The starting design is an 85-residue minibinder that lays its third and fourth helices against the putative HTH-type transcriptional regulator YddM from Gammaproteobacteria.

Starting design: MSEEDRRRVLELAEEVIRYAARGRFRGAARRASEAGSILRRGEASSEFVREVIRRLVLRIPDEYILYIVYLAMKGVNPLPPNAPD

Target: MTMHNPPHPGEFIRVVYLEPFNISARVVAKNLDVSASTFNRVISGKSGISPEMALRLSKALGRSPESWLTMQDHYNLWQAKQNTNLDNVHHMEFVST

In silico complex, binder last:
């Protein structure tokens, strides 16, 4: 199942967790034990959510690490669908001999 | 943004929460989409948008439903035609 044009997960973090609760990026970065620069790259969409970042986000903000990674996968898959030509990719048949 | 639009958005947010609690993903998504449309047309203040989101975050514990609701509010189609109601 592929979402249509999902936003980068950094937007979700900013709009859903930071802005509604008036929490600064600096405070979150401190609680994640990462530099403000590292965290700002994530919420601005310049960096994706790595497995390590997913573990940190899960502990600091909640949700499972898998949920964070899934959001990144939905974004990446949509981007790949826009830029990947599959016309020459063919189904393989797997048969017993 | 008019008082009527503001009241309608808050009513829709309550409906989103109720549908989410029952696992009614399509119903929650439709209500979230309508609320998002009103927020955009009404040029809702950032403060009001944050209040609506805060209510949803605090009251929708299911992480997948919350993500779907957020996407629907943004006007992103989050569900295929045959997803669970």
């Amino acid at each position: 199942m592929t979402m249509h044009n999902p936003p980068h997960p950094g937007e979700f973090i900013r709009v859903v967790y930071l802005e509604p609760f008036n929490i600064s990026a600096r405070v979150v970065a401190k609680n994640l034990d990462v530099s403000a620069s590292t965290f700002n790259r994530v919420i601005s969409g310049k960096s994706g959510i790595s497995p390590e970042m997913a573990l940190r986000l899960s502990k600091a903000l909640g949700r499972s690490p898998e949920s964070w990674l899934t959001m990144q996968d939905h974004y990446n898959l949509w981007q790949a669908k826009q830029n990947t030509n599959l016309d020459n990719v063919h189904h393989m048949e797997f048969v017993s001999t | 943004m008019s008082e009527e639009d503001r009241r309608r958005v808050l009513e829709l947010a309550e409906e989103v929460i109720r549908y989410a609690a029952r696992g009614r993903f399509r119903g929650a998504a439709r209500r979230a989409s309508e609320a998002g449309s009103i927020l955009r047309r009404g040029e809702a203040s950032s403060e009001f948008v944050r209040e609506v989101i805060r209510r949803l975050v605090l009251r929708i514990p299911d992480e997948y439903i919350l993500y779907i609701v957020y996407l629907a509010m943004k006007g992103v189609n989050p569900l295929p035609p045959n997803a669970p109601d």

Binder helix 3 covers the target's Val16, Pro20 and Phe21. Helix 4 reaches the target's Met3, Phe12 and Met71, with polar contacts to Glu11, Arg63 and Ser64. All structures and binding outcomes here are computational estimates, and none has been measured. Each variant is built from, and compared with, the best design so far, called the working design.

## Variant 1

Binder Arg54 lies against the target's Pro20 and Phe21 and hydrogen-bonds to the Pro20 backbone, while binder Leu66 grazes target Tyr17 and Arg63. What do R54I and L66Y do together?

Result: Computed binding goes down. The variant cannot be placed reliably, so its contacts are unknown. Isoleucine cannot make arginine's side-chain hydrogen bond, but either substitution could be responsible.

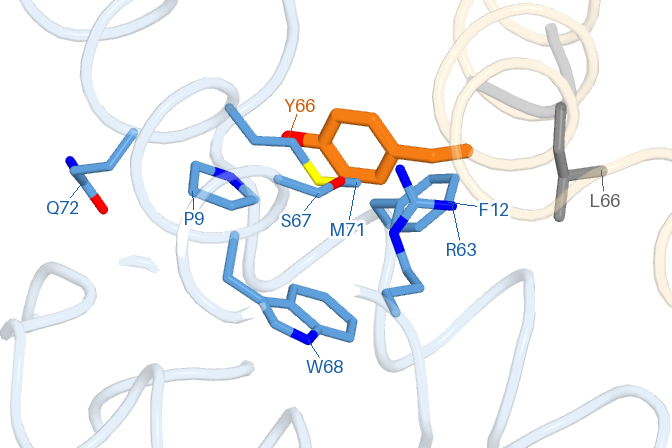
L66Y overlaid on the earlier pose, with the old side chain gray, the new one orange and target residues, including Phe12, Arg63 and Trp68, blue. The close-ups each come from a single predicted structure, whose polar contacts are dashed; some don't hold up in repeat predictions, and the text doesn't count them.

## Variant 2

Binder Ile53 touches target Val16 and Pro20, and binder Tyr67 sits among target Met3, Phe12 and Met71. How do I53L and Y67V fare?

Result: The pair is predicted to be damaging, and no dependable pose emerges. Valine may be too small to fill the space left by the tyrosine ring, though its effect is not isolated.

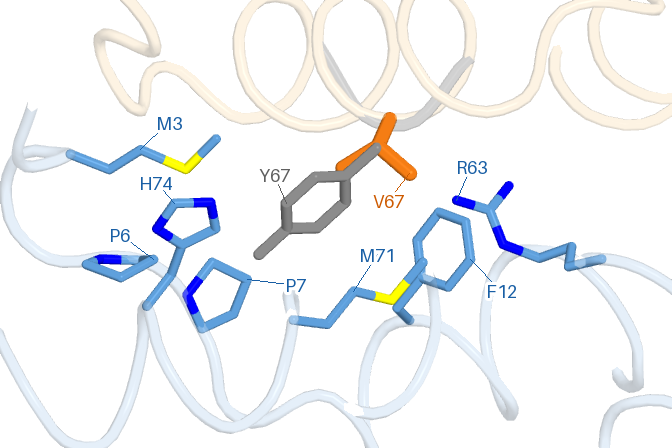
Y67V overlaid on the earlier pose, near target Met3, Phe12 and Met71.

## Variant 3

Binder Val57 meets target Val16 and Phe21. What happens when V57A joins I53L, at target Val16 and Pro20, and Y67H, at target Met3, Phe12 and Met71?

Result: Predicted affinity decreases, and the binder's placement is uncertain. Alanine and histidine offer less nonpolar surface than the residues they replace, which could loosen both helices.

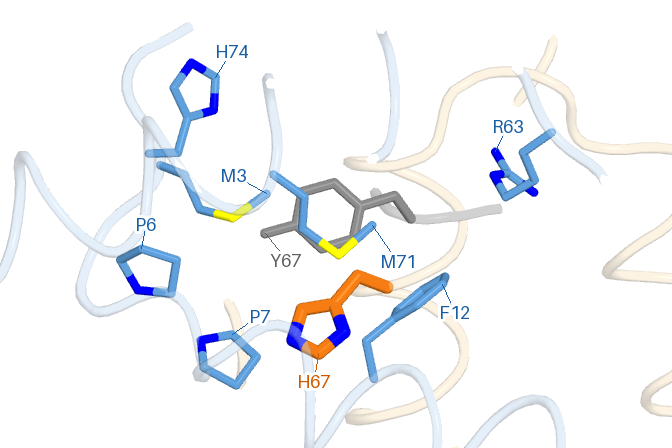
Y67H with target Met3, Phe12 and Met71.

## Variant 4

Binder Arg50 rests against target Glu19 and Pro20, and binder Lys74 forms a salt bridge with target Glu11. What follows from R50L and K74Q?

Result: The calculation disfavors the variant and leaves its pose unresolved. Both substitutions remove a positive charge near a glutamate, but their effects cannot be separated.

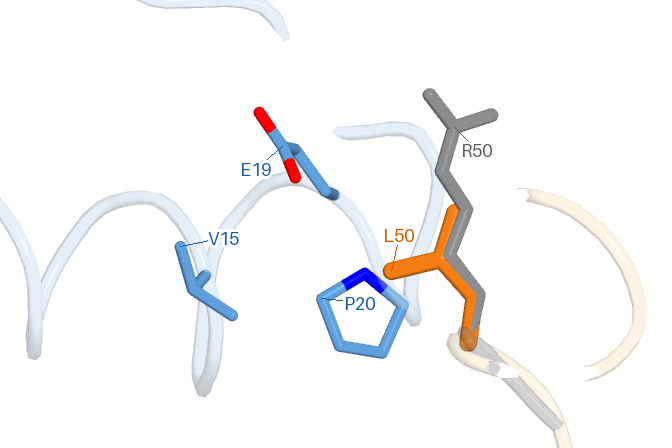
R50L overlaid on the earlier pose, near target Val15, Glu19 and Pro20.

## Variant 5

K74Y alone replaces the binder lysine paired with target Glu11. How does an aromatic ring do here?

Result: This variant is predicted to bind more weakly. With no trustworthy pose, the cause stays open: the lost charge may matter, or the rigid ring may fit poorly.

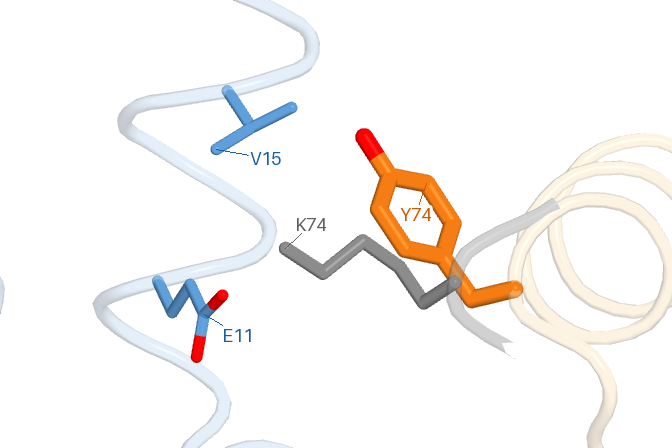
K74Y with target Glu11 and Val15.

## Variant 6

Binder Ile53 contacts target Val16 and Pro20, binder Leu58 contacts target Phe21, and binder Tyr67 contacts target Met3, Phe12 and Met71. What is the effect of I53A, L58R and Y67L?

Result: Computed binding falls, with no settled arrangement for the complex. Shrinking side chains and adding a charge plausibly make a poorer match for this nonpolar surface.

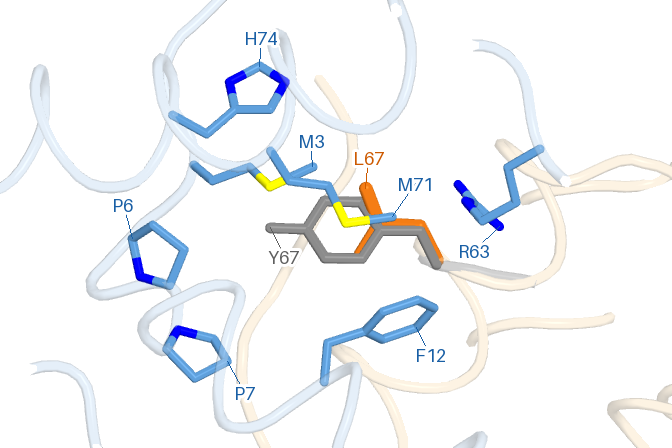
Y67L overlaid on the earlier pose, near target Met3, Phe12 and Met71.

## Variant 7

I53R changes the binder's contact with target Val16 and Pro20, and K74Y changes the partner of target Glu11. How does the combination compare?

Result: Predicted affinity drops, and the new contacts cannot be read reliably. K74Y is already disfavored alone, so arginine's contribution is unclear. The starting design remains the working design.

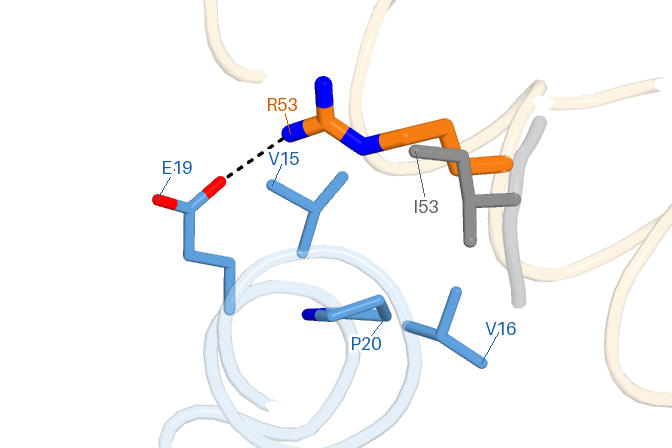
I53R with target Val16, Glu19 and Pro20.

## Variant 8

Binder Arg50 lies along target Glu19 and Pro20. What does R50N, a shorter and neutral side chain, do there?

Result: Computed binding goes up sharply, and R50N enters the working design. Binder Asn50 keeps the contact with target Pro20 but leaves Glu19, and binder Val57 loses touch with target Val16. These losses do not explain the gain, though a compact polar residue may sit more comfortably beside the proline.

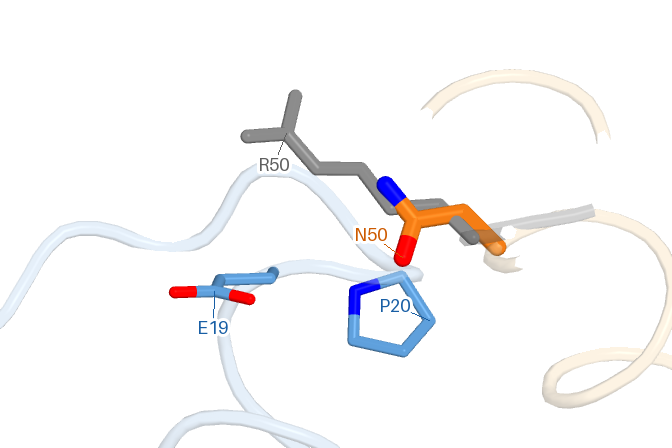
R50N with target Glu19 and Pro20.

## Variant 9

Binder Ile53 covers target Val16 and Pro20. Binder Glu63 touches target Arg63 and Ser67, hydrogen-bonding to Ser64 and, through its own backbone, to Arg63. What comes of I53V with E63G?

Result: The pair is predicted to be advantageous, and both are carried forward. Binder Val53 keeps the same partners, while Gly63 only brushes target Arg63, Ser67 and Met71. The backbones of binder Val57 and Ile60 now hydrogen-bond to target Arg63, and Val57 regains target Val16. Removing the glutamate side chain may let the target's arginine settle against the binder backbone.

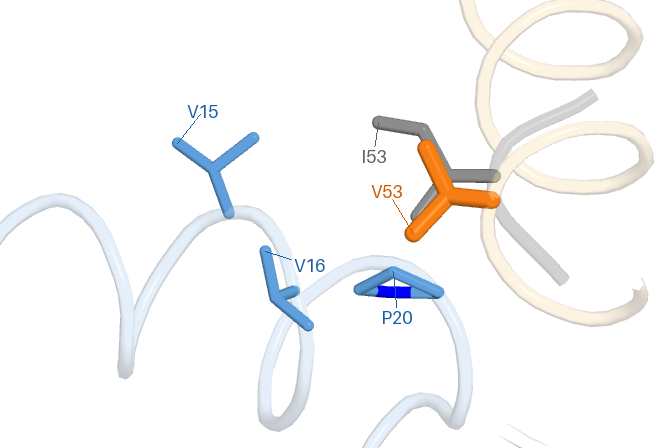
I53V with target Val15, Val16 and Pro20.

## Variant 10

Binder Gly63 makes only faint contact with target Arg63, Ser67 and Met71. What happens with G63N?

Result: Predicted affinity decreases greatly. The asparagine hydrogen-bonds to target Tyr17 and Ser67 and presses against Arg63, Ser67, Trp68 and Met71. However, binder Tyr70 loses its hydrogen bond to target Glu11, and binder Tyr64 shifts from target Thr70 to Met1, Met3 and His74. A side chain here seems to add local contacts at the expense of the wider fit.

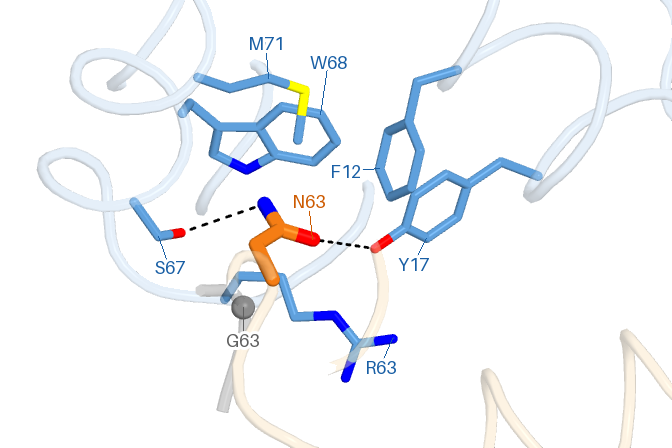
G63N with target Tyr17, Arg63, Ser67 and Trp68.

## Variant 11

Binder Phe25 has no consistent target contact, Val53 touches target Val16 and Pro20, and the backbone of binder Pro61 hydrogen-bonds to target Arg63. How do F25L, V53I and P61K fare?

Result: The variant is predicted to bind more tightly and becomes the working design. Binder Leu25 still lacks a steady partner, Ile53 keeps valine's contacts, and Lys61 only skims target Arg63. Isoleucine may cover its patch more fully, but the contacts offer no clear explanation and no single substitution can take the credit.

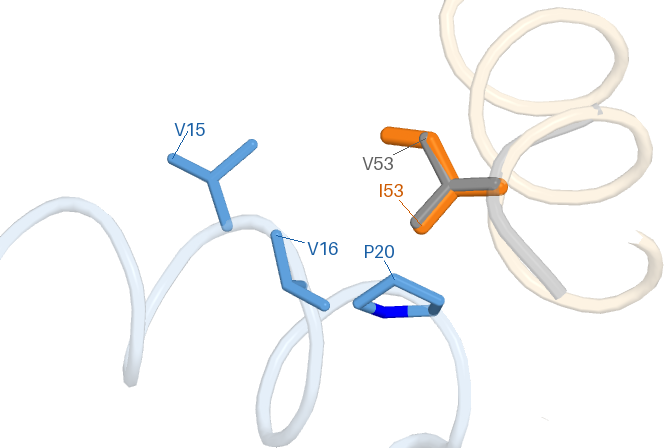
V53I with target Val15, Val16 and Pro20.

## Variant 12

Binder Leu25, in helix 2, makes no lasting contact, and the binder's loop residue Pro78 scarcely reaches target Met3. What do L25E and P78I do?

Result: The calculation favors the pair, and both are kept. Binder Ile78 lies against target Met1 and Met3, and binder Glu25, Arg26 and Ile68 also meet Met1. Binder Asn77 gains a backbone-to-backbone hydrogen bond with target His4. Together the substitutions appear to enclose the target's N-terminus more completely.

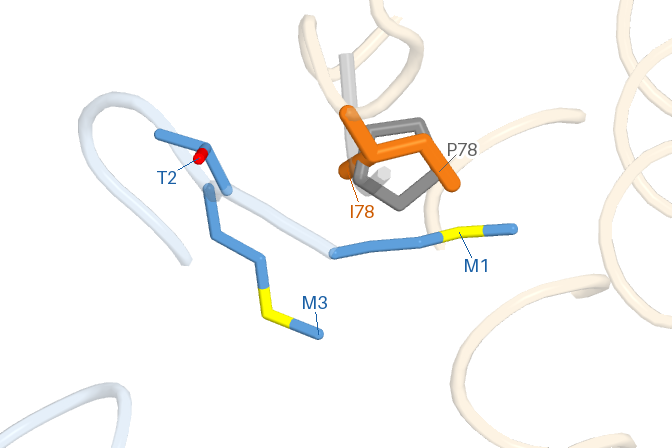
P78I with target Met1, Thr2 and Met3.

## Variant 13

Binder Gly63 lightly touches target Arg63, Ser67 and Met71, while binder Ile78 rests on target Met1 and Met3. What follows from G63P and I78P?

Result: Computed binding goes down steeply. Binder Pro63 presses on target Arg63, Ser67, Trp68 and Met71, while binder Pro78 hardly reaches target Met3. Despite some new contacts along helix 4, binder Glu25 and Arg26 leave target Met1, and binder Val57 loses its hydrogen bond to target Arg63. Crowding at one site and a looser hold at the other may both contribute.

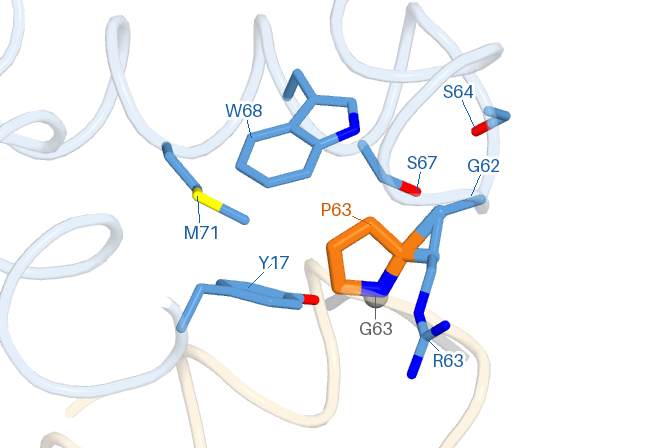
G63P with target Arg63, Ser67, Trp68 and Met71.

## Variant 14

G63E restores the starting glutamate where the binder's glycine skims target Arg63, Ser67 and Met71. How does it do in this setting?

Result: It is predicted to be highly damaging. The glutamate recovers its hydrogen bonds with target Arg63 and Ser64, but binder Val57 loses both its bond to Arg63 and its contact with target Val16. Binder Arg26 also leaves target Met1. This isolated reversal suggests that glycine contributes to the gain in variant 9, probably by leaving room.

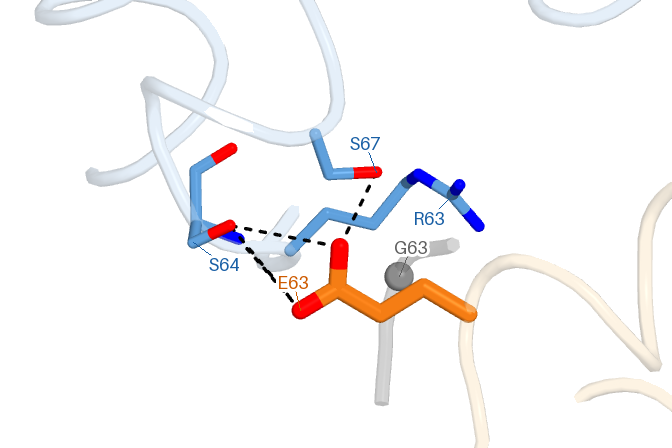
G63E with target Arg63, Ser64 and Ser67.

## Variant 15

Binder Asn50 touches target Pro20. Binder Tyr64 leans on target Thr70 and hydrogen-bonds to the backbone of Met1. What is the effect of N50I and Y64L?

Result: The variant is predicted to bind far more weakly. Contacts with target Pro20 and Thr70 persist, but the hydrogen bond disappears and binder Arg26 parts from target Met1. The missing tyrosine hydroxyl is a plausible cause, although a nonpolar residue at binder position 50 could also be costly.

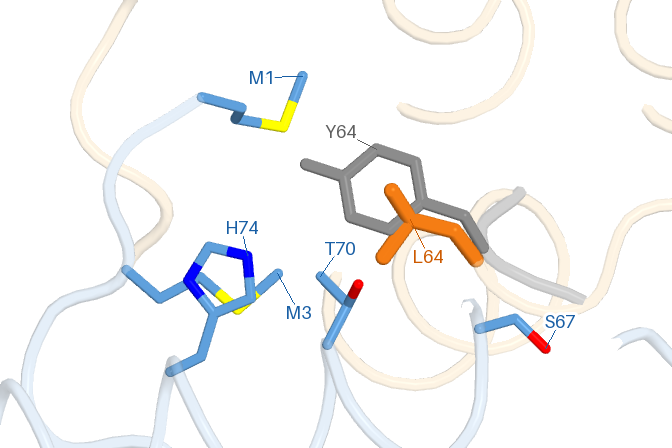
Y64L with target Met1, Met3 and Thr70.

## Variant 16

Binder Asn50 meets target Pro20, binder Leu58 meets target Phe21, and binder Ile78 meets target Met1 and Met3. What do N50R, L58M and I78P produce?

Result: Predicted affinity decreases. Binder Arg50 adds target Glu19 to its contacts and binder Met58 stays on target Phe21, but binder Pro78 only grazes target Met3. Binder Glu25, Arg26 and Ile68 all lose target Met1. Undoing earlier substitutions probably accounts for the decline, while the effect of L58M remains unknown.

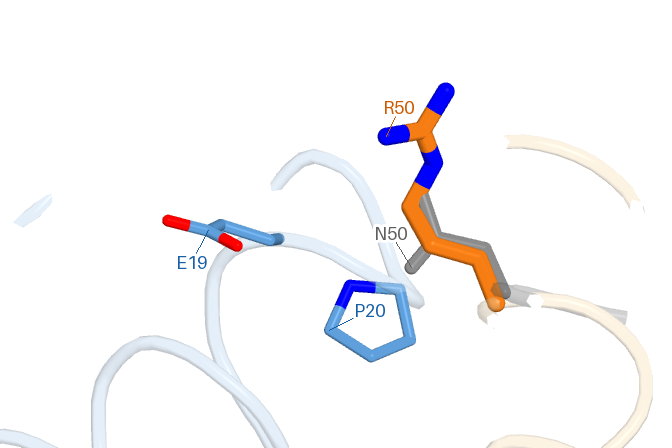
N50R with target Glu19 and Pro20.

## Variant 17

The backbone of binder Ile60 hydrogen-bonds to target Arg63. Binder Tyr64 engages target Met1 and Thr70, and binder Tyr67 engages target Met3, Phe12 and Met71. How do I60D, Y64L and Y67L compare?

Result: They are strongly disfavored by the calculation. Binder Asp60 has no stable partner, Leu64 just brushes target Arg63, and binder Leu67 retains only target Phe12. Some contacts form elsewhere, including binder Tyr70 with target Pro7, but binder Glu25 and Arg26 lose target Met1. The leucines likely lack the tyrosines' reach, and the aspartate may add a cost of its own.

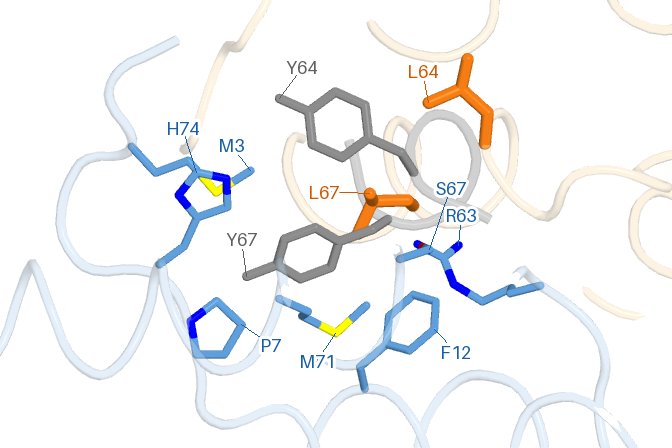
Y67L and Y64L with target Met3, Phe12, Arg63 and Met71.

## Variant 18

Binder Leu56 makes marginal contact with target Arg63. What does the much larger side chain of L56W do?

Result: It is predicted to be tolerated, with computed binding about unchanged, and the working design keeps leucine. Tryptophan touches target Arg63 just as lightly, suggesting that this position is peripheral. The salt bridge between binder Lys74 and target Glu11 disappears, so that pairing may not be essential here.

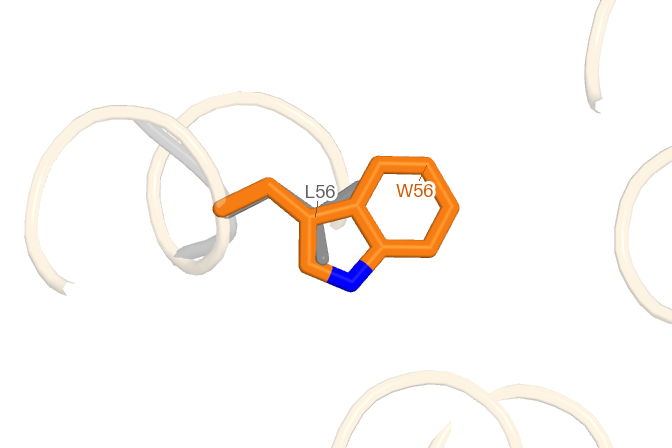
L56W, with no target residue near enough to be drawn.

## The resulting design

The best design is variant 12, predicted to bind far more tightly than the start. It carries F25E, R50N, P61K, E63G and P78I, with binder position 53 back at isoleucine.

Final design: MSEEDRRRVLELAEEVIRYAARGRERGAARRASEAGSILRRGEASSEFVNEVIRRLVLRIKDGYILYIVYLAMKGVNILPPNAPD

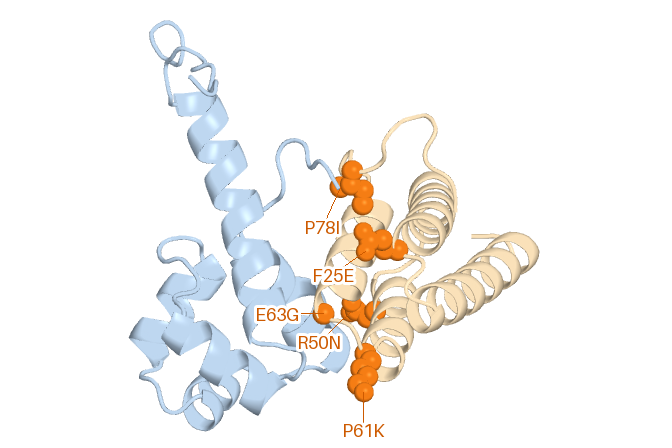
The whole final complex, with the target pale blue, the binder pale orange and side chains that differ from the start as orange spheres.

## What YddM wants from a binder

The predictions favor nonpolar cover for target Val16, Pro20 and Phe21, supplied by binder Ile53, Val57 and Leu58, with Arg54 adding a hydrogen bond. On helix 4 they favor keeping binder Tyr64, Tyr67 and Lys74, alongside the untested Tyr70 and Leu71. The tyrosines offer broad rings for packing and hydroxyls that can reach polar partners. Around target Met1 and Met3, the favored design adds binder Glu25 and the nonpolar Ile78 as a pair. Most of these preferences are inferred from combined substitutions.

The clearest evidence comes from single substitutions. At binder position 50, the calculation much prefers compact, neutral asparagine to arginine. At binder position 63 it much prefers glycine, which seems to give target Arg63 room to meet the binder backbone.

The predictions argue against adding a side chain at binder position 63, even one that makes new hydrogen bonds, and against tyrosine at position 74. They also disfavor combinations that shrink binder Tyr64 or Tyr67, or that return proline to position 78 and loosen the modelled hold on the target's N-terminus.